Mutations in a minibinder against a bacterial malate/L-lactate dehydrogenase

The target is a bacterial protein of the malate/L-lactate dehydrogenase family.

Target sequence: MRHSPQEIFNTAARWLEATGSTPYEARVVADHLTNANLRGHDSHGVGMIAMYALYQKDGRLKSNTPARLVKDAGSILQFSGDRGYGQRVGFEATNAAIERAKQNGICMYTIANTCHLGRIGTYGEQCADAGMVSLHFVNVNQFDPLVAPYGGADARFGTNPFCCAIPAANNHGRFILDFATSIVAMGKTRVAFLAGKHFDEPVIIDRNGNETADPTPMWREPRAALMPMGRYKGAGLCFACELLAGLLSKGGTIADKHPRDGAIVNNMTSFVIDPAALCDLAWMKEEMDAMIDYVKASPQPNPENPVLMPGEIERIRTADREAHGVEISDGEWAAIIKTCRDAGVPESELQA

Starting binder, 86 residues: DPLIEFIKHFDDDQVYVLVGIGANESSLEFEDDLMYKLMQAYDALKESVASGGSDEHAELLEKADRYLRILAEGGNADAQHFLAER

Computed backbone of the complex, before any changes:
Amino acid sequence: MRHSPQEIFNTAARWLEATGSTPYEARVVADHLTNANLRGHDSHGVGMIAMYALYQKDGRLKSNTPARLVKDAGSILQFSGDRGYGQRVGFEATNAAIERAKQNGICMYTIANTCHLGRIGTYGEQCADAGMVSLHFVNVNQFDPLVAPYGGADARFGTNPFCCAIPAANNHGRFILDFATSIVAMGKTRVAFLAGKHFDEPVIIDRNGNETADPTPMWREPRAALMPMGRYKGAGLCFACELLAGLLSKGGTIADKHPRDGAIVNNMTSFVIDPAALCDLAWMKEEMDAMIDYVKASPQPNPENPVLMPGEIERIRTADREAHGVEISDGEWAAIIKTCRDAGVPESELQA
Amino acid sequence: DPLIEFIKHFDDDQVYVLVGIGANESSLEFEDDLMYKLMQAYDALKESVASGGSDEHAELLEKADRYLRILAEGGNADAQHFLAER
């Protein structure tokens, strides 16, 4: 069934308030979740509240927890998330870094020990919409590893997203590169396994070191691992995300010396750059338009697979979903509504 | 045994997380891992009971079976496929 963005936002916000979030925290988190659905990143959308309810019930997620500034070293800001909602912690830390970059030309910031940050592209968009260039490196250190190192036969990393954001040019929207460094999402292996289908290329490495397009080894003992994207190159980027996020935030890496509590907990290291400190903005926008036009002029033998700039598909999805609503399965929506009901949201508020 | 401890603490709240992740739905690795562990616990308990396992293991197997049937009836295709093969 299709659900309006307003219905999705209200449902998330009502759950957040019913579980003790202030109206401010509820709005910030619900806005992030709704915008993830609008961009077509539904794994980070409103469906997450069922998982957050579990974390909150046992204390692994703590409501009403701001980004806490731990260190201010001028163009370096270090924050602790204190197991708060990552969508709030990330929003606040990113805003602080944007303001410091406007003053100093650049701000590096870190976040340690926040509960799930959600869609990393949101923080890239936040920077780009403020006229800032940004880079973001993320790890996951309280959940078990899923991704093998290149040359390894078992999981040693999380899916460790990377994000690069650049403000809009004159004729093209903002550039938002946001991807996990695994070759596929774990959930895609589940869907393929269920359908009895293979991937078009190897995406899994089994415990014997065999690369395979068969999803089955992810779903039987001994459990396989996801391959990194781009073999050794993506494995290297995954590793860089781990070290940059885990070390510079002081939140720690996924190394097994650290006990894990099974929650999705993120650290992030980010750089925010004011391009006005480096170049004439009019020139920059013209040069960006020219480069994008040049890339898009490449022959496109399959019109169903057009050359797209990072961020374009998300804008297309957002326009469609704002106009027509977001498709959410009846099963997922029922789980969302039950989560709200269990928290004491009145039935009259759950039927909109 | 980690799988035995997992199923002891598996409850209605966790099953409803899984109801929403059907064949064509987006999921996060937490949800995928939860589904994996439920299926593995069922198989381990079934083997234990078949080998003369404890009354506790038989009760836990019945628990896992009940939750898998709830998921299958709720449209979870992983549970439908899993139960059909058994």

The site spans several target helices and loops. It includes a nonpolar patch around M51, L54, Y55 and F143, a helical stretch from M186 to L194, and a segment from W219 to R223. Every effect on binding described here, like every structure, comes from computation and has not been measured. Each mutant is compared with the running best, initially the starting binder.

Mutant 1. F30->S replaces a ring in binder helix 3 that rests against target M51, L54, Y55, F143 and I264. The mutation is expected to hurt. No reliable complex is predicted, probably because a small polar serine cannot cover this broad hydrophobic patch.

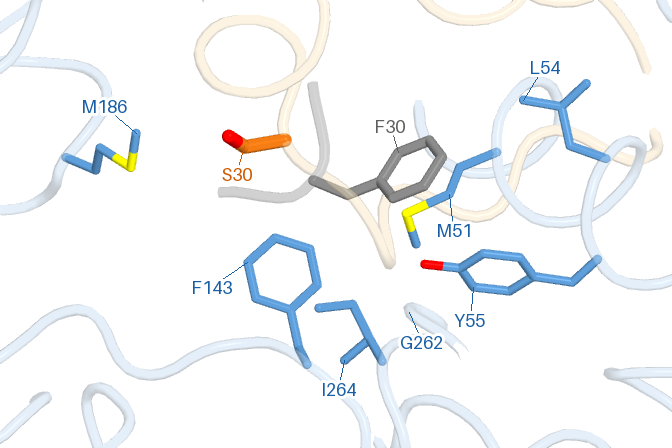
F30->S overlaid on the starting complex, with the old side chain in gray, the new one in orange, and target residues including M51, L54, Y55 and F143 in blue. Here and below, any dashes link polar atoms that lie close in one sampled model; only those that persist from model to model count as bonds in the text.

Mutant 2. V19->A/I21->Q changes a helix 2 valine that grazes target G331, and a loop isoleucine that lies against target R190 and hydrogen-bonds to it through the backbone. Together they are expected to hurt, and the binder's placement becomes uncertain. Lost nonpolar bulk may loosen the helix and loop, but neither mutation can be blamed alone.

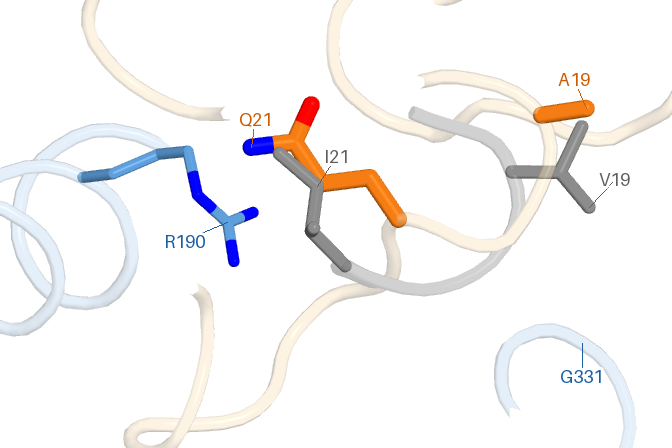
V19->A/I21->Q with target R190 and G331.

Mutant 3. D78->R reverses the charge of a helix 5 residue that forms a salt bridge with target R190. This is expected to hurt. No dependable contacts emerge, but the likely cause is that an attraction becomes a repulsion between arginines.

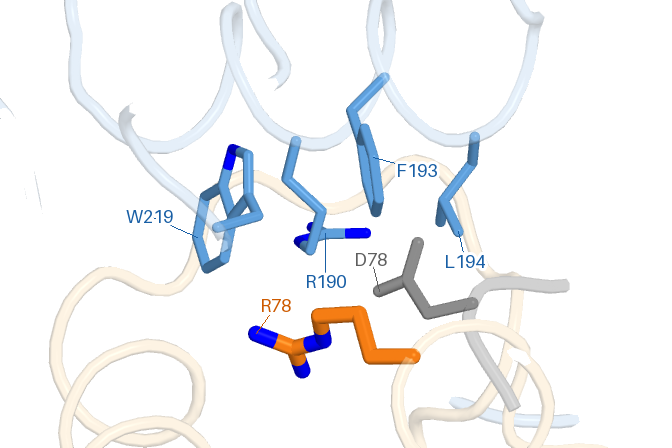
D78->R with target R190, F193, L194 and W219.

Mutant 4. I21->T/L28->F alters the binder loop, where the isoleucine contacts target R190 and the leucine sits against target M48, M51 and H116. The pair is expected to hurt and yields no convincing bound arrangement. The ring may crowd its neighbours, or threonine may offer too little nonpolar surface; this mutant does not separate the two.

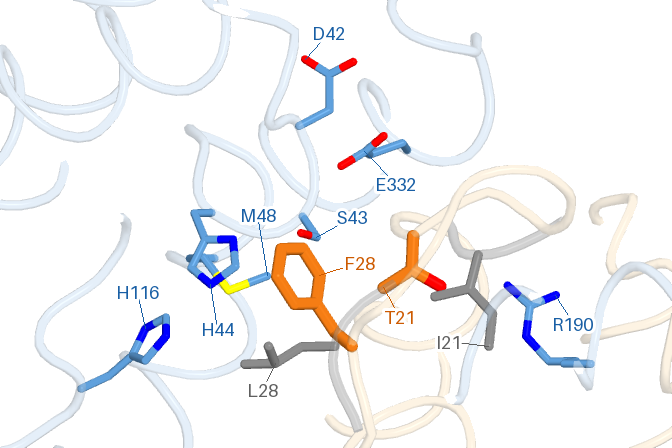
I21->T/L28->F overlaid on the starting complex, near target M48, H116 and R190.

Mutant 5. D33->E lengthens a helix 3 acid that touches target F143 and pairs with target R223. Although the charge is preserved, the mutation is expected to hurt. The modelled complex is unreliable, so it is only an inference that the extra methylene pushes the carboxylate out of position.

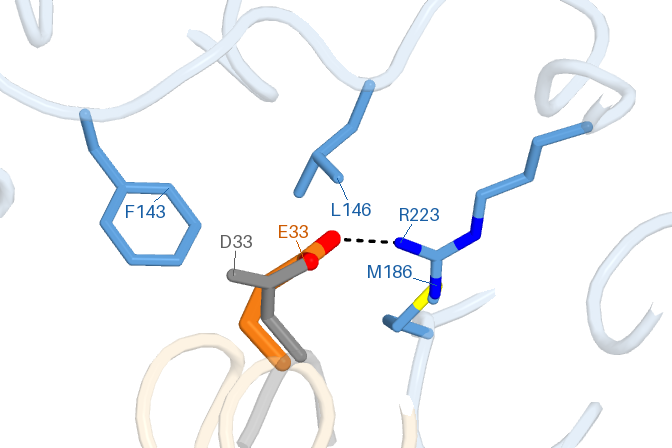
D33->E with target F143, L146, M186 and R223.

Mutant 6. G20->Y adds an aromatic side chain at a loop position that skims target S329, G331 and E332. It is expected to hurt, leaving the binding mode unresolved. There may be no room for a ring, or the loop may need a backbone shape that glycine adopts more easily.

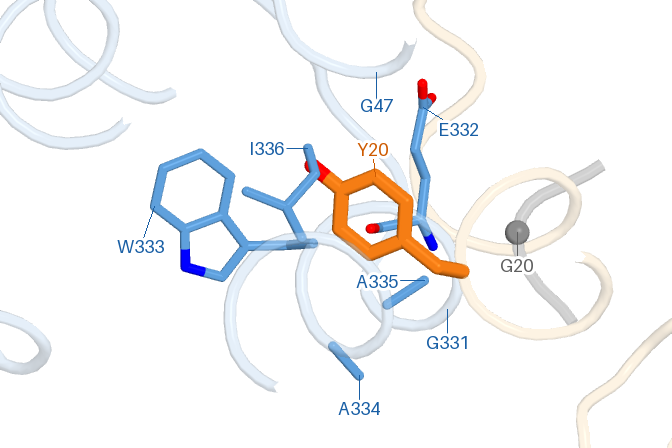
G20->Y overlaid on the starting complex, near target G47, G331, E332 and A335.

Mutant 7. E31->H exchanges a helix 3 glutamate in faint contact with target G47 and M48. Histidine is expected to hurt here, and the binder cannot be placed with confidence. The glutamate's marginal contacts do not explain the result.

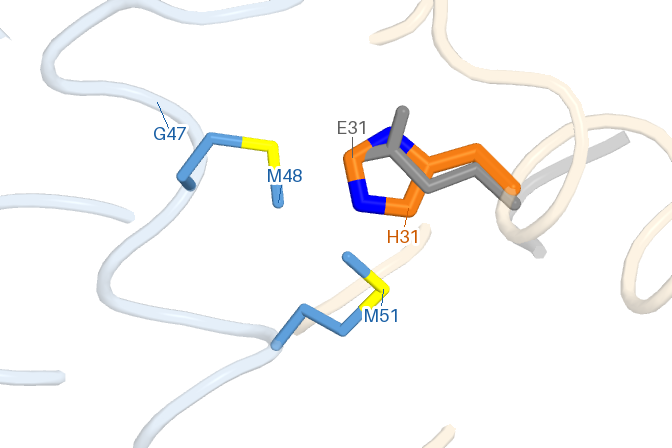
E31->H with target G47, M48 and M51.

Mutant 8. I21->R/E31->K puts positive charges in place of the isoleucine beside target R190 and the glutamate near target G47 and M48. The combination is expected to hurt. No trustworthy interface results. Added positive charge may suit a site bearing target R190 and R223 poorly, though each mutation's share is unknown.

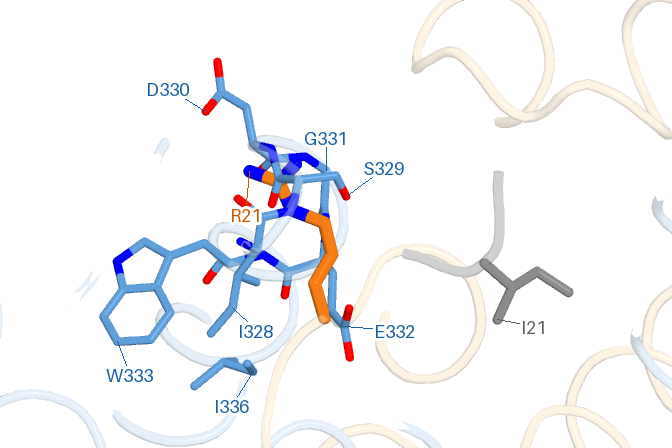
I21->R overlaid on the starting complex, near target S329, D330, G331 and E332.

Mutant 9. M39->R replaces a helix 3 methionine that leans on target W219. This mutation is expected to hurt, with no well-defined complex. Methionine plausibly makes the better nonpolar cover for the indole, and arginine may also be repelled by target R220.

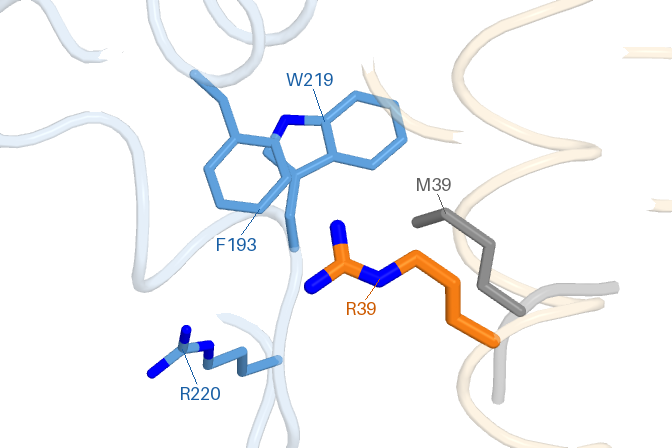
M39->R overlaid on the starting complex, with target F193, W219 and R220.

Mutant 10. S27->Q enlarges a loop residue that hydrogen-bonds to target R190. The longer side chain is expected to hurt, and its contacts cannot be assigned reliably. Glutamine can also accept a hydrogen bond, but probably fits badly at the short distance that suits serine.

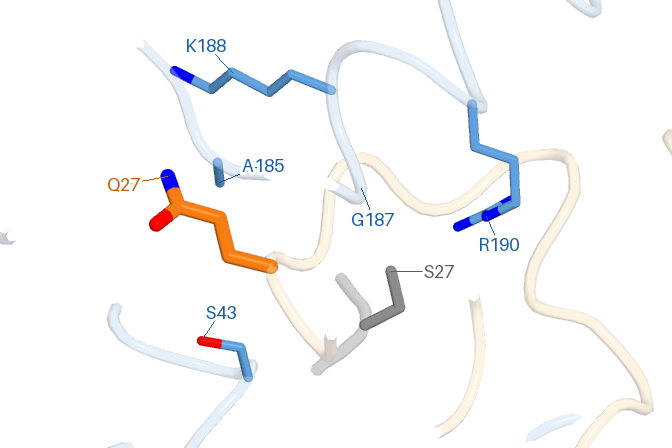
S27->Q overlaid on the starting complex, near target S43, G187, K188 and R190.

Mutant 11. E25->Q neutralizes a loop glutamate with no persistent target contact. It is expected to hurt, and the docking is uncertain. Direct contacts offer no explanation, although longer-range attraction to the site's basic residues could matter. The starting binder remains the running best.

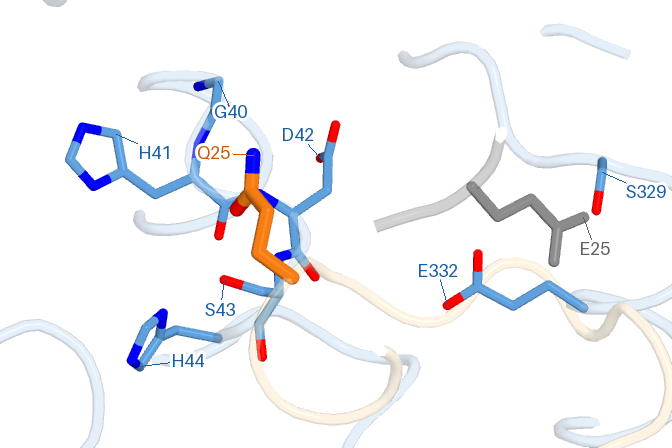
E25->Q overlaid on the starting complex, near target H41, D42, S43 and E332.

Mutant 12. Q40->N shortens a helix 3 amide that hydrogen-bonds to the backbone of target W219 and touches target E221. The mutation is expected to help and enters the running best. Asparagine keeps those contacts and adds a hydrogen bond to the backbone of target E221, suggesting that the shorter amide matches this stretch of main chain better. Elsewhere, binder L3 meets target E221, binder N24 hydrogen-bonds to target E332, and binder D13 settles against target K57, away from the like charge of target D342.

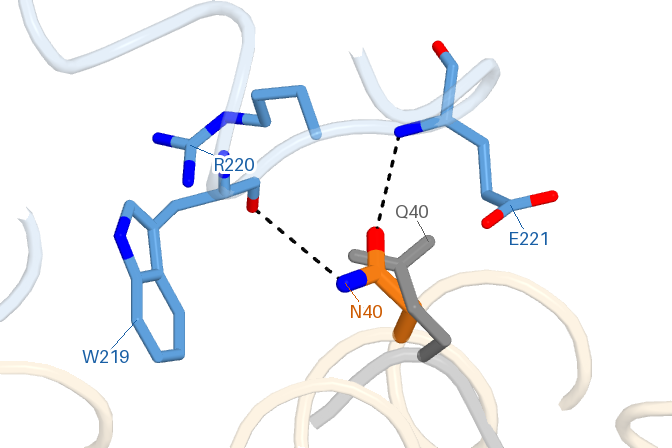
Q40->N with target W219, R220 and E221.

Mutant 13. Y16->D/D32->L adds an acid to helix 2 and removes one from helix 3. The tyrosine lies against target K338, while the old aspartate touches target M186 and W219, hydrogen-bonds to the backbone of target G187 and forms a salt bridge with target R190. The pair is expected to help, and both mutations are carried forward. Binder D16 makes a salt bridge with target K338, despite sitting near the acidic target D342. Binder L32 contacts target M186, R190 and W219 but gives up the polar bonds. The new salt bridge may outweigh that loss, though this comparison alone cannot assign credit.

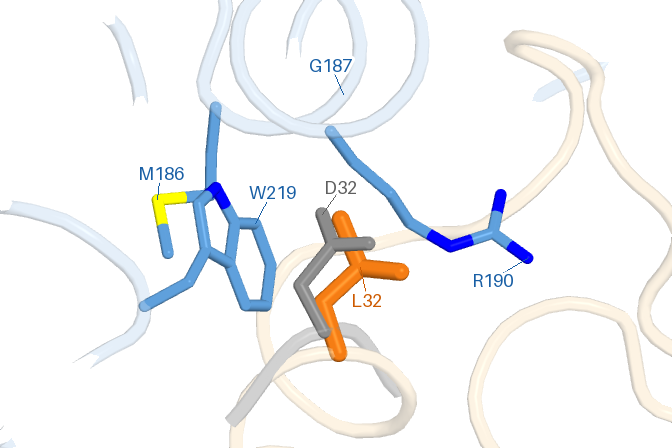
D32->L with target M186, G187, R190 and W219.

Mutant 14. L32->D returns aspartate to the position where leucine touches target M186, R190 and W219. The reversal is expected to help, giving a new running best. The bonds to target G187 and R190 return, as do the contacts of binder S27 with target R190 and binder M39 with target W219. A short carboxylate apparently serves this spot better than a nonpolar group. Since this design differs from mutant 12 only by Y16->D, that mutation is expected to help on its own.

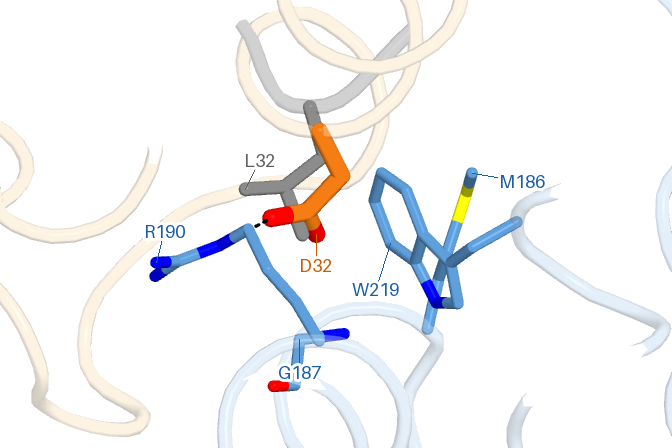
L32->D with target M186, G187, R190 and W219.

Mutant 15. E31->M puts a nonpolar chain in place of the glutamate that brushes target G47 and M48. It is expected to hurt and is not kept. The methionine does rest on target M48, and binder E29 reaches target M186, but binder Y36 loses its packing against target E221. Every replacement tried at binder position 31 removes a negative charge, which may matter more than local contact.

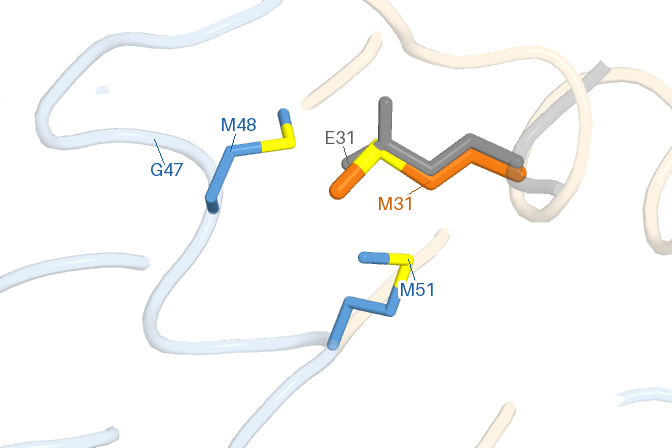
E31->M with target G47, M48 and M51.

Mutant 16. L28->S trims the loop leucine that contacts target M48, M51 and H116. Serine is expected to help and joins the running best. It keeps only the contact with target M48, but binder E29 gains a hydrogen bond to target T159, and binder K37 and E85 form salt bridges with target D144 and R220, respectively. Some packing elsewhere is lost, including that of binder S26 on target D42. A smaller residue may let the binder settle into better polar contacts, which would also fit the result with phenylalanine in mutant 4.

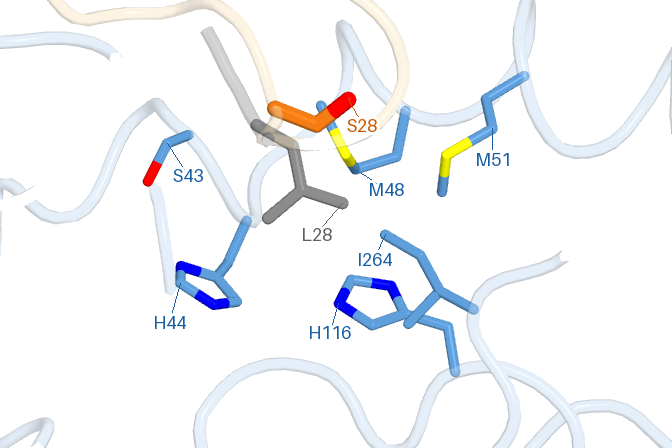
L28->S with target M48, M51, H116 and their neighbours.

Mutant 16 is the best design overall. It carries Y16->D/L28->S/Q40->N, ranks far above the starting binder in predicted binding, and has a confidently modelled interface.

Final sequence: DPLIEFIKHFDDDQVDVLVGIGANESSSEFEDDLMYKLMNAYDALKESVASGGSDEHAELLEKADRYLRILAEGGNADAQHFLAER

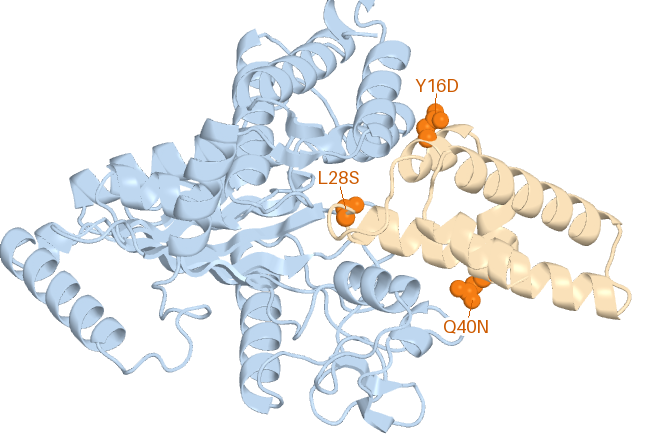
The final complex, with the target in pale blue, the binder in pale orange, and side chains that differ from the start as orange spheres.

The predictions favor an interface built on binder helix 3, with a large hydrophobic residue at position 30 for the patch around target M51 and F143, and a nonpolar one at 39 for target W219. Binder Y36 also lies along target M218 to R223, although no mutant tests it. Short side chains are preferred at the polar contacts: aspartate at 32 for target G187 and R190, aspartate at 33 for target R223, and asparagine at 40 for the backbone of target W219 and E221.

Outside that helix, the predictions favor acids at binder positions 16 and 78, facing target K338 and R190, and small loop residues, with glycine at 20 and serine at 27 and 28. They argue against adding bulk to that loop, lengthening the short polar side chains, placing positive charge near the target's arginines, or removing binder E25 and E31, even though these acids make little direct contact.